# Nanobody variants against a VOC domain-containing protein

The target is a VOC domain-containing protein from Hyphomicrobiales.

Target sequence: MKLRLELFVTDVQASIEFYRRVLNFQVIGQASADYTMLTNGEAAISVNKREALGHDHPLRATDGERLGLGVEIVLNVADIEGFYETIRTRGHPVSELVLQPWGLRDFRIIDPDGYYIRVTSRHRA

Starting nanobody, numbered sequentially along its chain: QLQLVESGGGLVQAGGSMRLSCAASRNIKIYWMGWHRQAPGKQRELVAKIVEDLTFYADSVKGRFTISRDNTKNTVYLQMNSLKVEDTAVYYCAAKLLGGSSEYWGQGTQVTVSS

Backbone model:
Amino acid sequence: MKLRLELFVTDVQASIEFYRRVLNFQVIGQASADYTMLTNGEAAISVNKREALGHDHPLRATDGERLGLGVEIVLNVADIEGFYETIRTRGHPVSELVLQPWGLRDFRIIDPDGYYIRVTSRHRA
Amino acid sequence: QLQLVESGGGLVQAGGSMRLSCAASRNIKIYWMGWHRQAPGKQRELVAKIVEDLTFYADSVKGRFTISRDNTKNTVYLQMNSLKVEDTAVYYCAAKLLGGSSEYWGQGTQVTVSS
Repeated sequence: MKLRLELFVTDVQASIEFYRRVLNFQVIGQASADYTMLTNGEAAISVNKREALGHDHPLRATDGERLGLGVEIVLNVADIEGFYETIRTRGHPVSELVLQPWGLRDFRIIDPDGYYIRVTSRHRA
Repeated sequence: QLQLVESGGGLVQAGGSMRLSCAASRNIKIYWMGWHRQAPGKQRELVAKIVEDLTFYADSVKGRFTISRDNTKNTVYLQMNSLKVEDTAVYYCAAKLLGGSSEYWGQGTQVTVSS
């Protein structure tokens, strides 16, 4: 069994640029203004046009609501310090890189729609 | 609709400090907030932006400027230290809705740094 996250987004092209240019994801297959799949190593994220959700769809958020509440996307990377130094130059707000009480180093970033992302050195499990 | 009003601009000598404020008419919690500036004869450029406690700074202001926000006052600040003549510009507050396409701009406040 493998995990893929499908994110419903306001602007598919803006999300593609974020995951490609900020987080080093690559597009897999055909990119589309309605739907695009991206990967970085084993991390798989697809971005889908939020407007494709019907008005009564349970994932349909009200305008002005932050998307992805109750979910944190956690990305594990081999070289957290190198990745952080690269990312922080790319024009997108980031947190400081911090040693956490559980012994891992991480930083936080938020995608164009408000999806909350933690980039971390490695799992303890 | 979100309205943004900048204040705190004015004349300051090089090496001095100044704090700009941007008061929002509504809760700013769900917005990317930022400061841009436009010097005479130049295009508007990003100075700094903030979402929650995450920040970004243009290279020309890193280490000298600090962006911050107070959600209880619906206000964003730009603390400008070690000001240089090239920081002279009209400074604009901007907001972009998280998960939306709406952008909002203030009217601007003039900052003039004299040598």

All structures and effects on binding are computed rather than measured, and are best read as plausible estimates.

## CDR3 and CDR2

The first mutant carries G99S in CDR3, where the glycine backbone hydrogen-bonds to target T10 and to the backbone of target P112. Predicted binding is essentially unchanged, so the starting design remains the parent. Serine keeps the T10 bond and trades the P112 bond for one to the backbone of target E65, an exchange that may roughly balance.

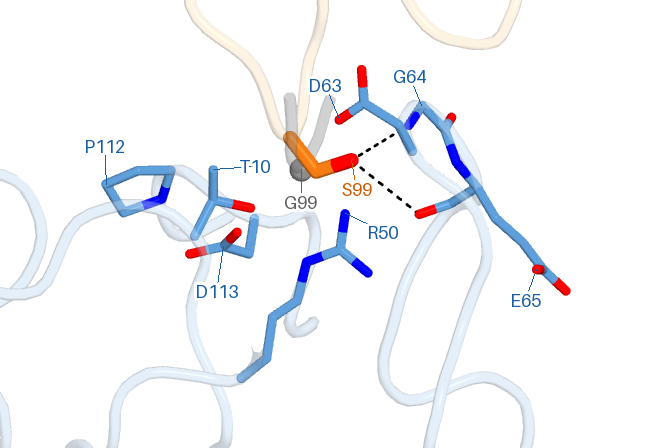
G99S, with the old residue in gray, the new one in orange and target residues, including T10, E65 and P112, in blue. The close-ups each come from a single predicted structure, whose polar contacts are dashed; the text counts only contacts that most of the models share.

V51L lengthens a CDR2 side chain that rests against target P93 and I110. It is expected neither to help nor to hurt, and is not kept. Leucine retains only the I110 contact. Elsewhere, binder E52 leaves I110 while binder L98 meets target R66, D113 and G114, so gains may offset losses.

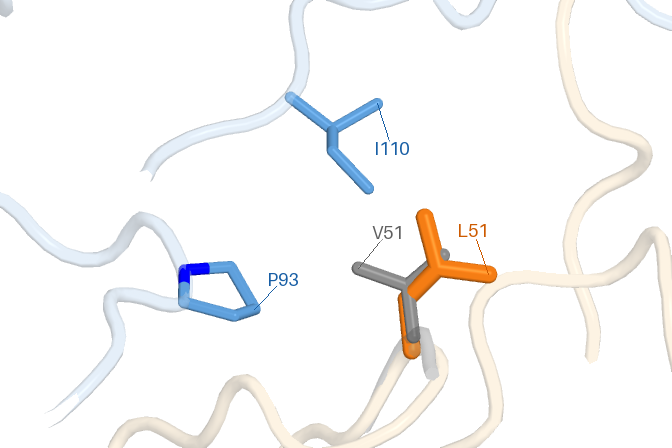
V51L beside target P93 and I110.

E52D shortens the neighboring acid, which forms a salt bridge with target R66 and lies against I110. The mutant is level with the parent by the score, and E52 stays. Aspartate preserves the salt bridge without touching I110, suggesting that the charge matters more than the extra methylene.

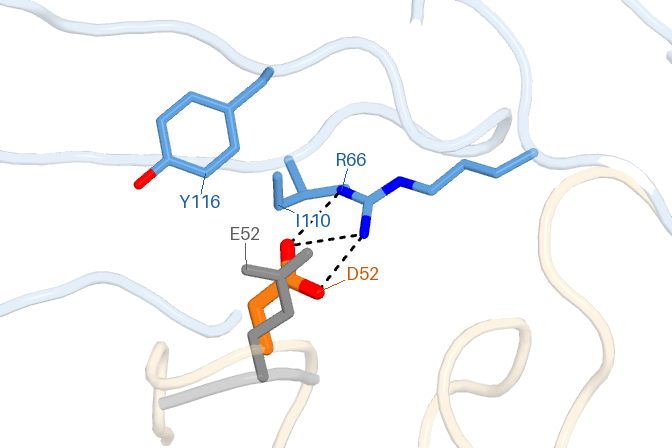
E52D with target R66, I110 and Y116.

## CDR1 and the neighboring loops

I30L+G99L alters a CDR1 residue that touches target G64, together with the glycine bonded to target T10 and P112. The pair is expected to reduce affinity and is dropped. The mutant cannot be placed reliably on the target, so there are no contacts to interpret, and neither replacement can be blamed alone.

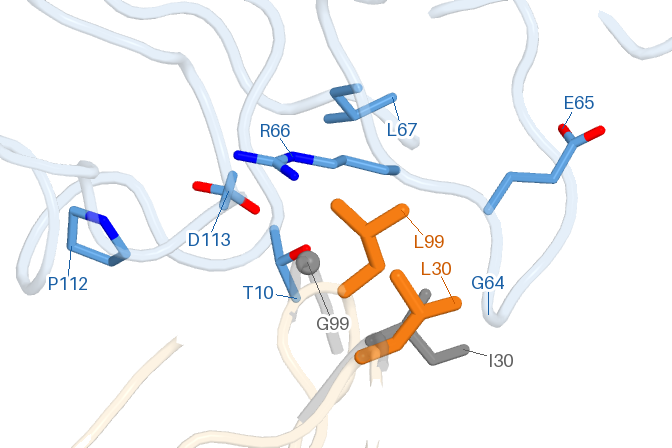
I30L+G99L near target T10, G64 and P112.

W32F puts a smaller aromatic ring in CDR1, where tryptophan contacts target H92, P93 and I110. This mutant is predicted to bind far more tightly and becomes the parent. Phenylalanine keeps H92 and P93 and reaches P112 in place of I110, while binder L98 gains target G114 and binder F56 loses P93. A compact, nonpolar ring probably fits among the histidine and prolines better than the bulky indole.

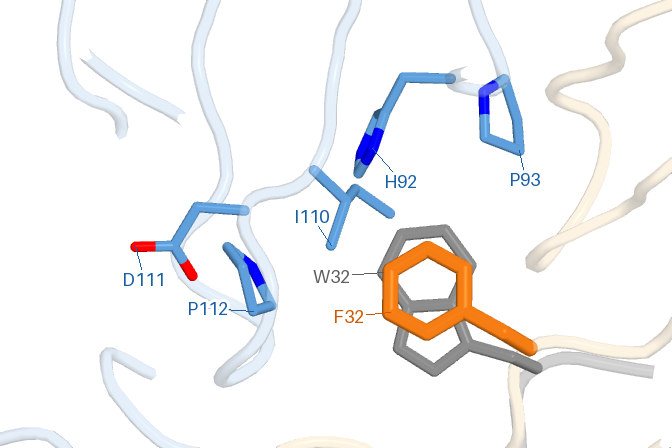
W32F among target H92, P93, I110 and P112.

In CDR2, V51T swaps a methyl for a hydroxyl on the valine lying against target P93 and I110. The replacement is expected to hurt, and valine stays. Threonine touches the same residues, and binder F32 even gains I110. The likely cost is a polar group pressed against a nonpolar patch, consistent with the tolerance for leucine here.

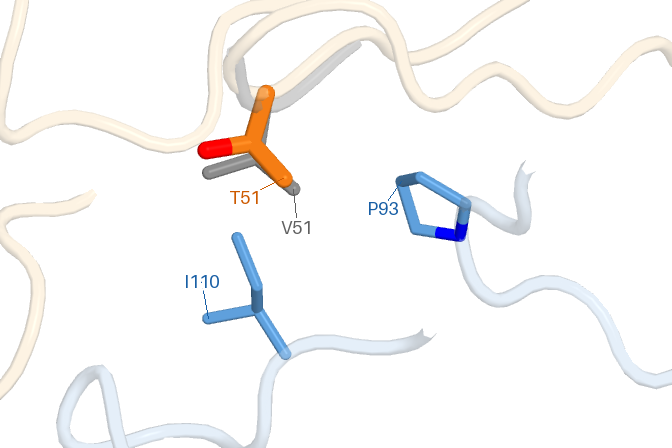
V51T next to target P93 and I110.

## Around target T10 and R66

S101R replaces a CDR3 serine that has no lasting contact with the target. It is expected to enhance affinity and joins W32F in the parent. Arginine lies against target T10, hydrogen-bonds to its backbone and forms a salt bridge with target E51. Its length apparently brings new surface within reach, although this mutant does not show which contact matters most.

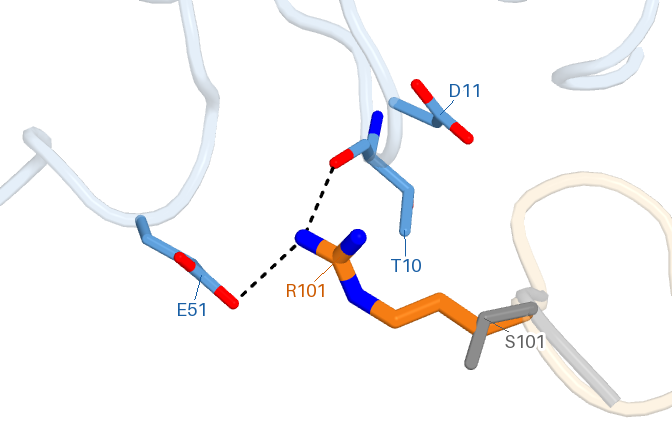
S101R with target T10, D11 and E51.

E52V removes the charge from the CDR2 residue that pairs with target R66 and touches I110. Binding is predicted to be weaker, and the parent stands. Valine holds on to I110 but cannot form the salt bridge, and a new one between binder R101 and target D11 does not make up the difference. Together with the neutral E52D, this points to a need for an acid opposite R66.

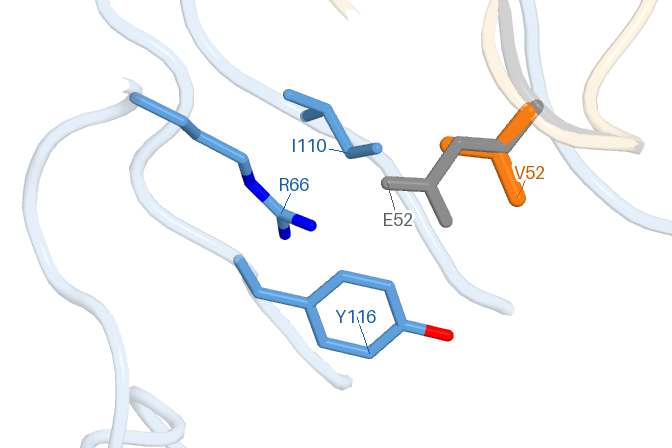
E52V alongside target R66, I110 and Y116.

I30Y introduces an aromatic ring at the CDR1 contact with target G64. Expected affinity hardly moves, so isoleucine is retained. Tyrosine leans on target R66 instead, and binder K49 loses its hydrogen bond to the backbone of target G91. One loop contact seems to substitute for another with no net benefit.

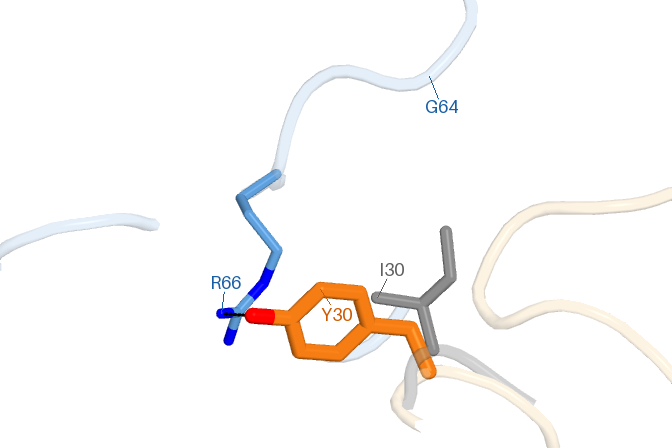
I30Y near target G64 and R66.

R101N places a short, neutral amide where the binder's arginine engages target T10 and E51. The mutant is inferior by the score and is set aside. Asparagine only grazes T10 and D11, and binder L98 loses target G114, although binder D53 gains a salt bridge with target R108. Like the original serine, asparagine may be too short and polar to settle against T10.

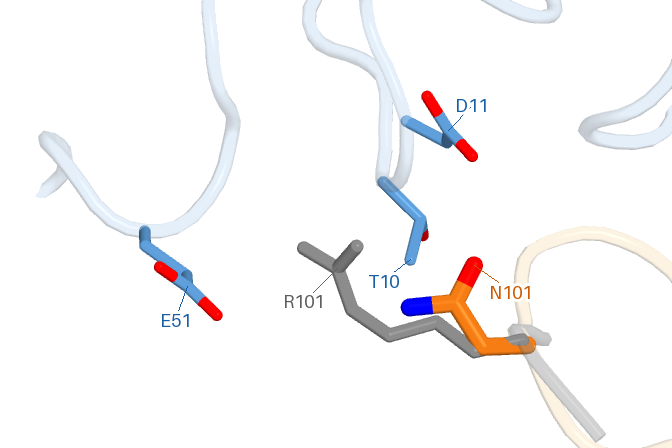
R101N with target T10, D11 and E51.

## The P93–I110 patch and the CDR3 contacts

F32L+L54T changes the ring that contacts target H92, P93 and P112, along with a CDR2 leucine nestled against target P93 to S95 and R108 to I110. The combination is expected to reduce affinity sharply and is discarded. No dependable binding arrangement emerges. Loss of nonpolar packing is a plausible cause, but the share of each replacement is unknown.

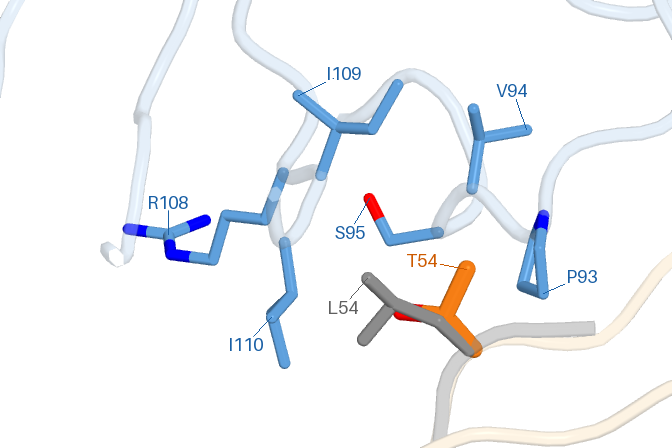
L54T, with the mutant overlaid on the parent's pose, among target P93 to S95 and R108 to I110.

G99H adds an imidazole to the CDR3 position whose backbone bonds to target T10 and P112. The mutant is predicted to bind much more weakly, and glycine stays. Histidine keeps both bonds, contacts target V9, T10, R50, L67 and D113, and adds hydrogen bonds to T10, R50, G64 and D113. These contacts do not explain the result. Because serine is tolerated, crowding or loop strain from the larger side chain is a reasonable guess.

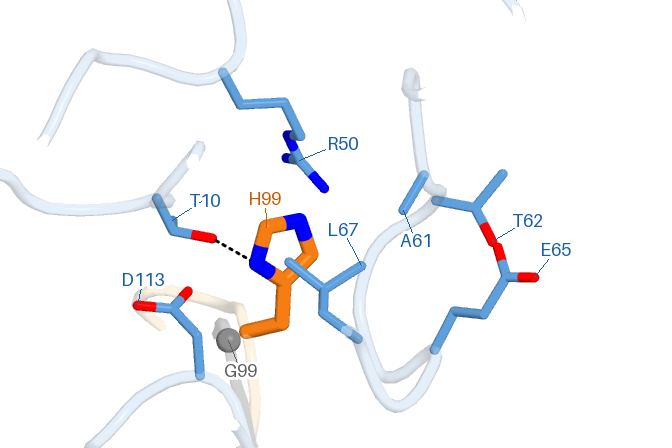
G99H amid target T10, R50, L67 and D113.

L97R+S102R brings two arginines into CDR3. In the parent, L97 just brushes target P112, and S102 makes no persistent contact. The mutant is superior by the score, and both replacements are carried forward. R97 rests against target G64, R102 still has no regular partner, and binder K49 loses its hydrogen bond to target G91. The G64 contact or added positive charge near acidic target D63 and E65 may contribute, but neither replacement is tested alone.

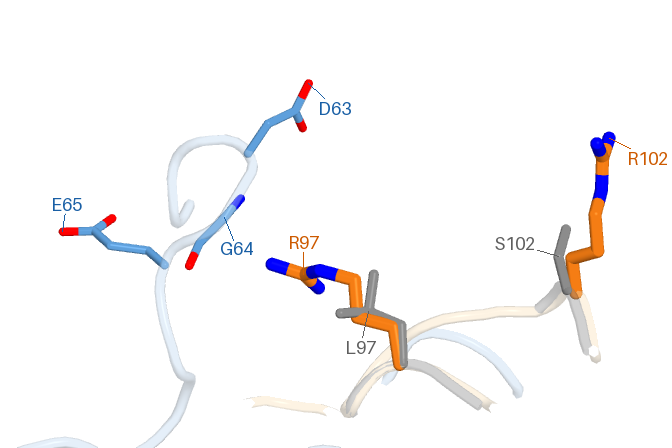
L97R+S102R with target D63, G64 and E65.

F32Y adds a hydroxyl to the binder ring seated against target H92, P93 and P112. It is expected to hurt and is not adopted. Tyrosine still touches H92 and P93 and hydrogen-bonds to H92 and the backbones of target I110 and D111, but loses P112. The new bonds may not repay the cost of stripping water from the hydroxyl and making room for it. Tryptophan, also larger than phenylalanine, likewise misses P112.

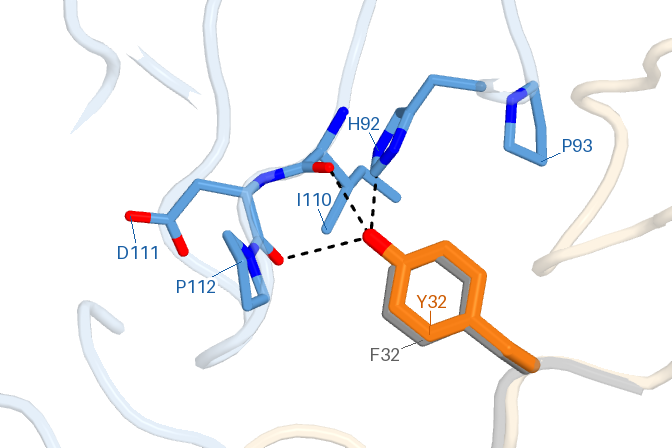
F32Y among target H92, P93, I110, D111 and P112.

R101I substitutes a branched hydrocarbon for the arginine that meets target T10 and E51. Predicted affinity is about the same, and the parent keeps arginine. Isoleucine lies against T10 with neither the hydrogen bond nor the salt bridge. Packing on T10, which serine and asparagine lack, may therefore matter more than charge, though those residues are compared in earlier parents.

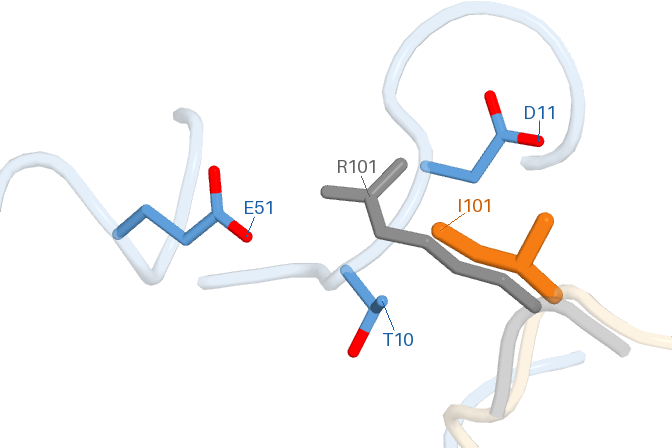
R101I beside target T10, D11 and E51.

F32I+K49Y replaces both the ring against target H92, P93 and P112 and a CDR2 lysine that touches P93. A large reduction in affinity is expected, and neither replacement is kept. I32 holds no stable contact, whereas Y49 stays on P93 and binder L98 gains target I110. The vacated aromatic site is a likely cause, although an effect of K49Y cannot be excluded.

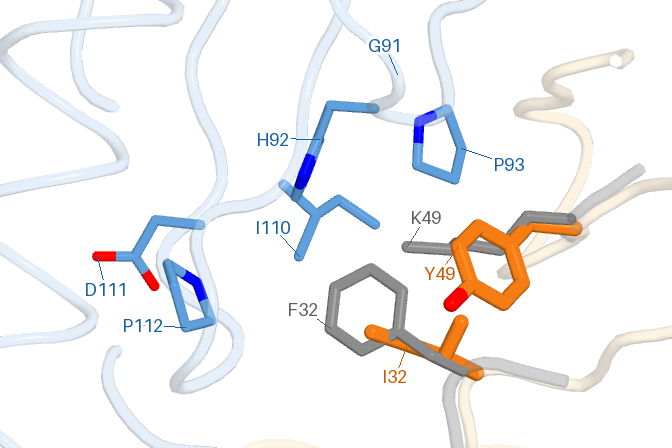
F32I+K49Y near target G91, H92, P93 and P112.

I50P+G99R combines a proline at a CDR2 position that only skims target P93 with an arginine in place of the glycine bonded to target T10 and P112. By the score this mutant is far inferior, leaving the parent unchanged. Its position on the target is too uncertain to assign contacts. Proline could distort the CDR2 backbone and arginine could crowd position 99, but the effects cannot be separated.

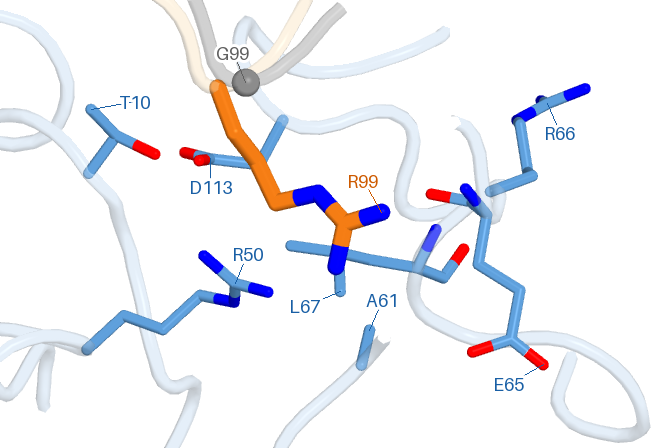
G99R, with the mutant overlaid on the parent's pose, near target T10, R50, L67 and D113.

## The whole interface

The best design overall is W32F+L97R+S101R+S102R. It is predicted to bind far more tightly than the starting nanobody, and its interface is modelled with confidence.

Final sequence: QLQLVESGGGLVQAGGSMRLSCAASRNIKIYFMGWHRQAPGKQRELVAKIVEDLTFYADSVKGRFTISRDNTKNTVYLQMNSLKVEDTAVYYCAAKRLGGRREYWGQGTQVTVSS

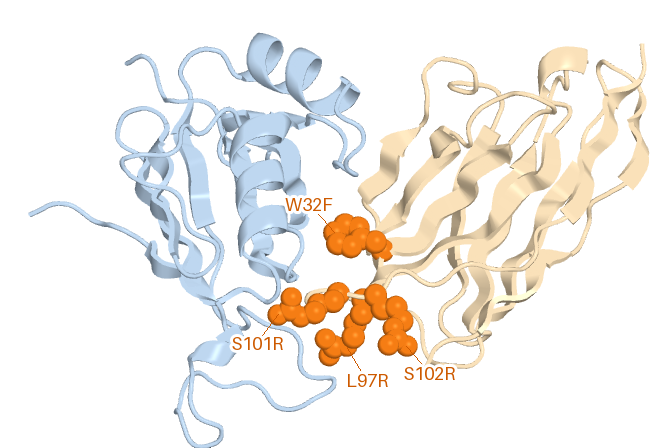
The final complex, with the target in pale blue, the binder in pale orange and side chains that differ from the start as orange spheres.

The predictions favor a binder that covers target H92, P93, I110 and P112 with well-fitted nonpolar side chains. Phenylalanine at binder position 32 is the clearest preference, ahead of both tryptophan and tyrosine. Position 51 suits valine or leucine. L54 spans the target segments around V94 and I109, beside a backbone hydrogen bond from binder T55 to V94, although neither binder residue is varied alone.

Around this patch, the predictions favor an acid of either length at binder position 52, facing target R66. In CDR3 they favor glycine or serine at 99 and a side chain at 101 that can lie against target T10, such as arginine or isoleucine. Arginines at 97 and 102 are expected to help when introduced together.

The changes to avoid, by the same predictions, are a polar group at 51, loss of the acid at 52, bulk at 99 and a short polar residue at 101. Aliphatic residues at 32 are also suspect, though they appear only alongside other replacements. Extra hydrogen bonds are a poor guide on their own: F32Y and G99H both add them, yet both are predicted to bind more weakly.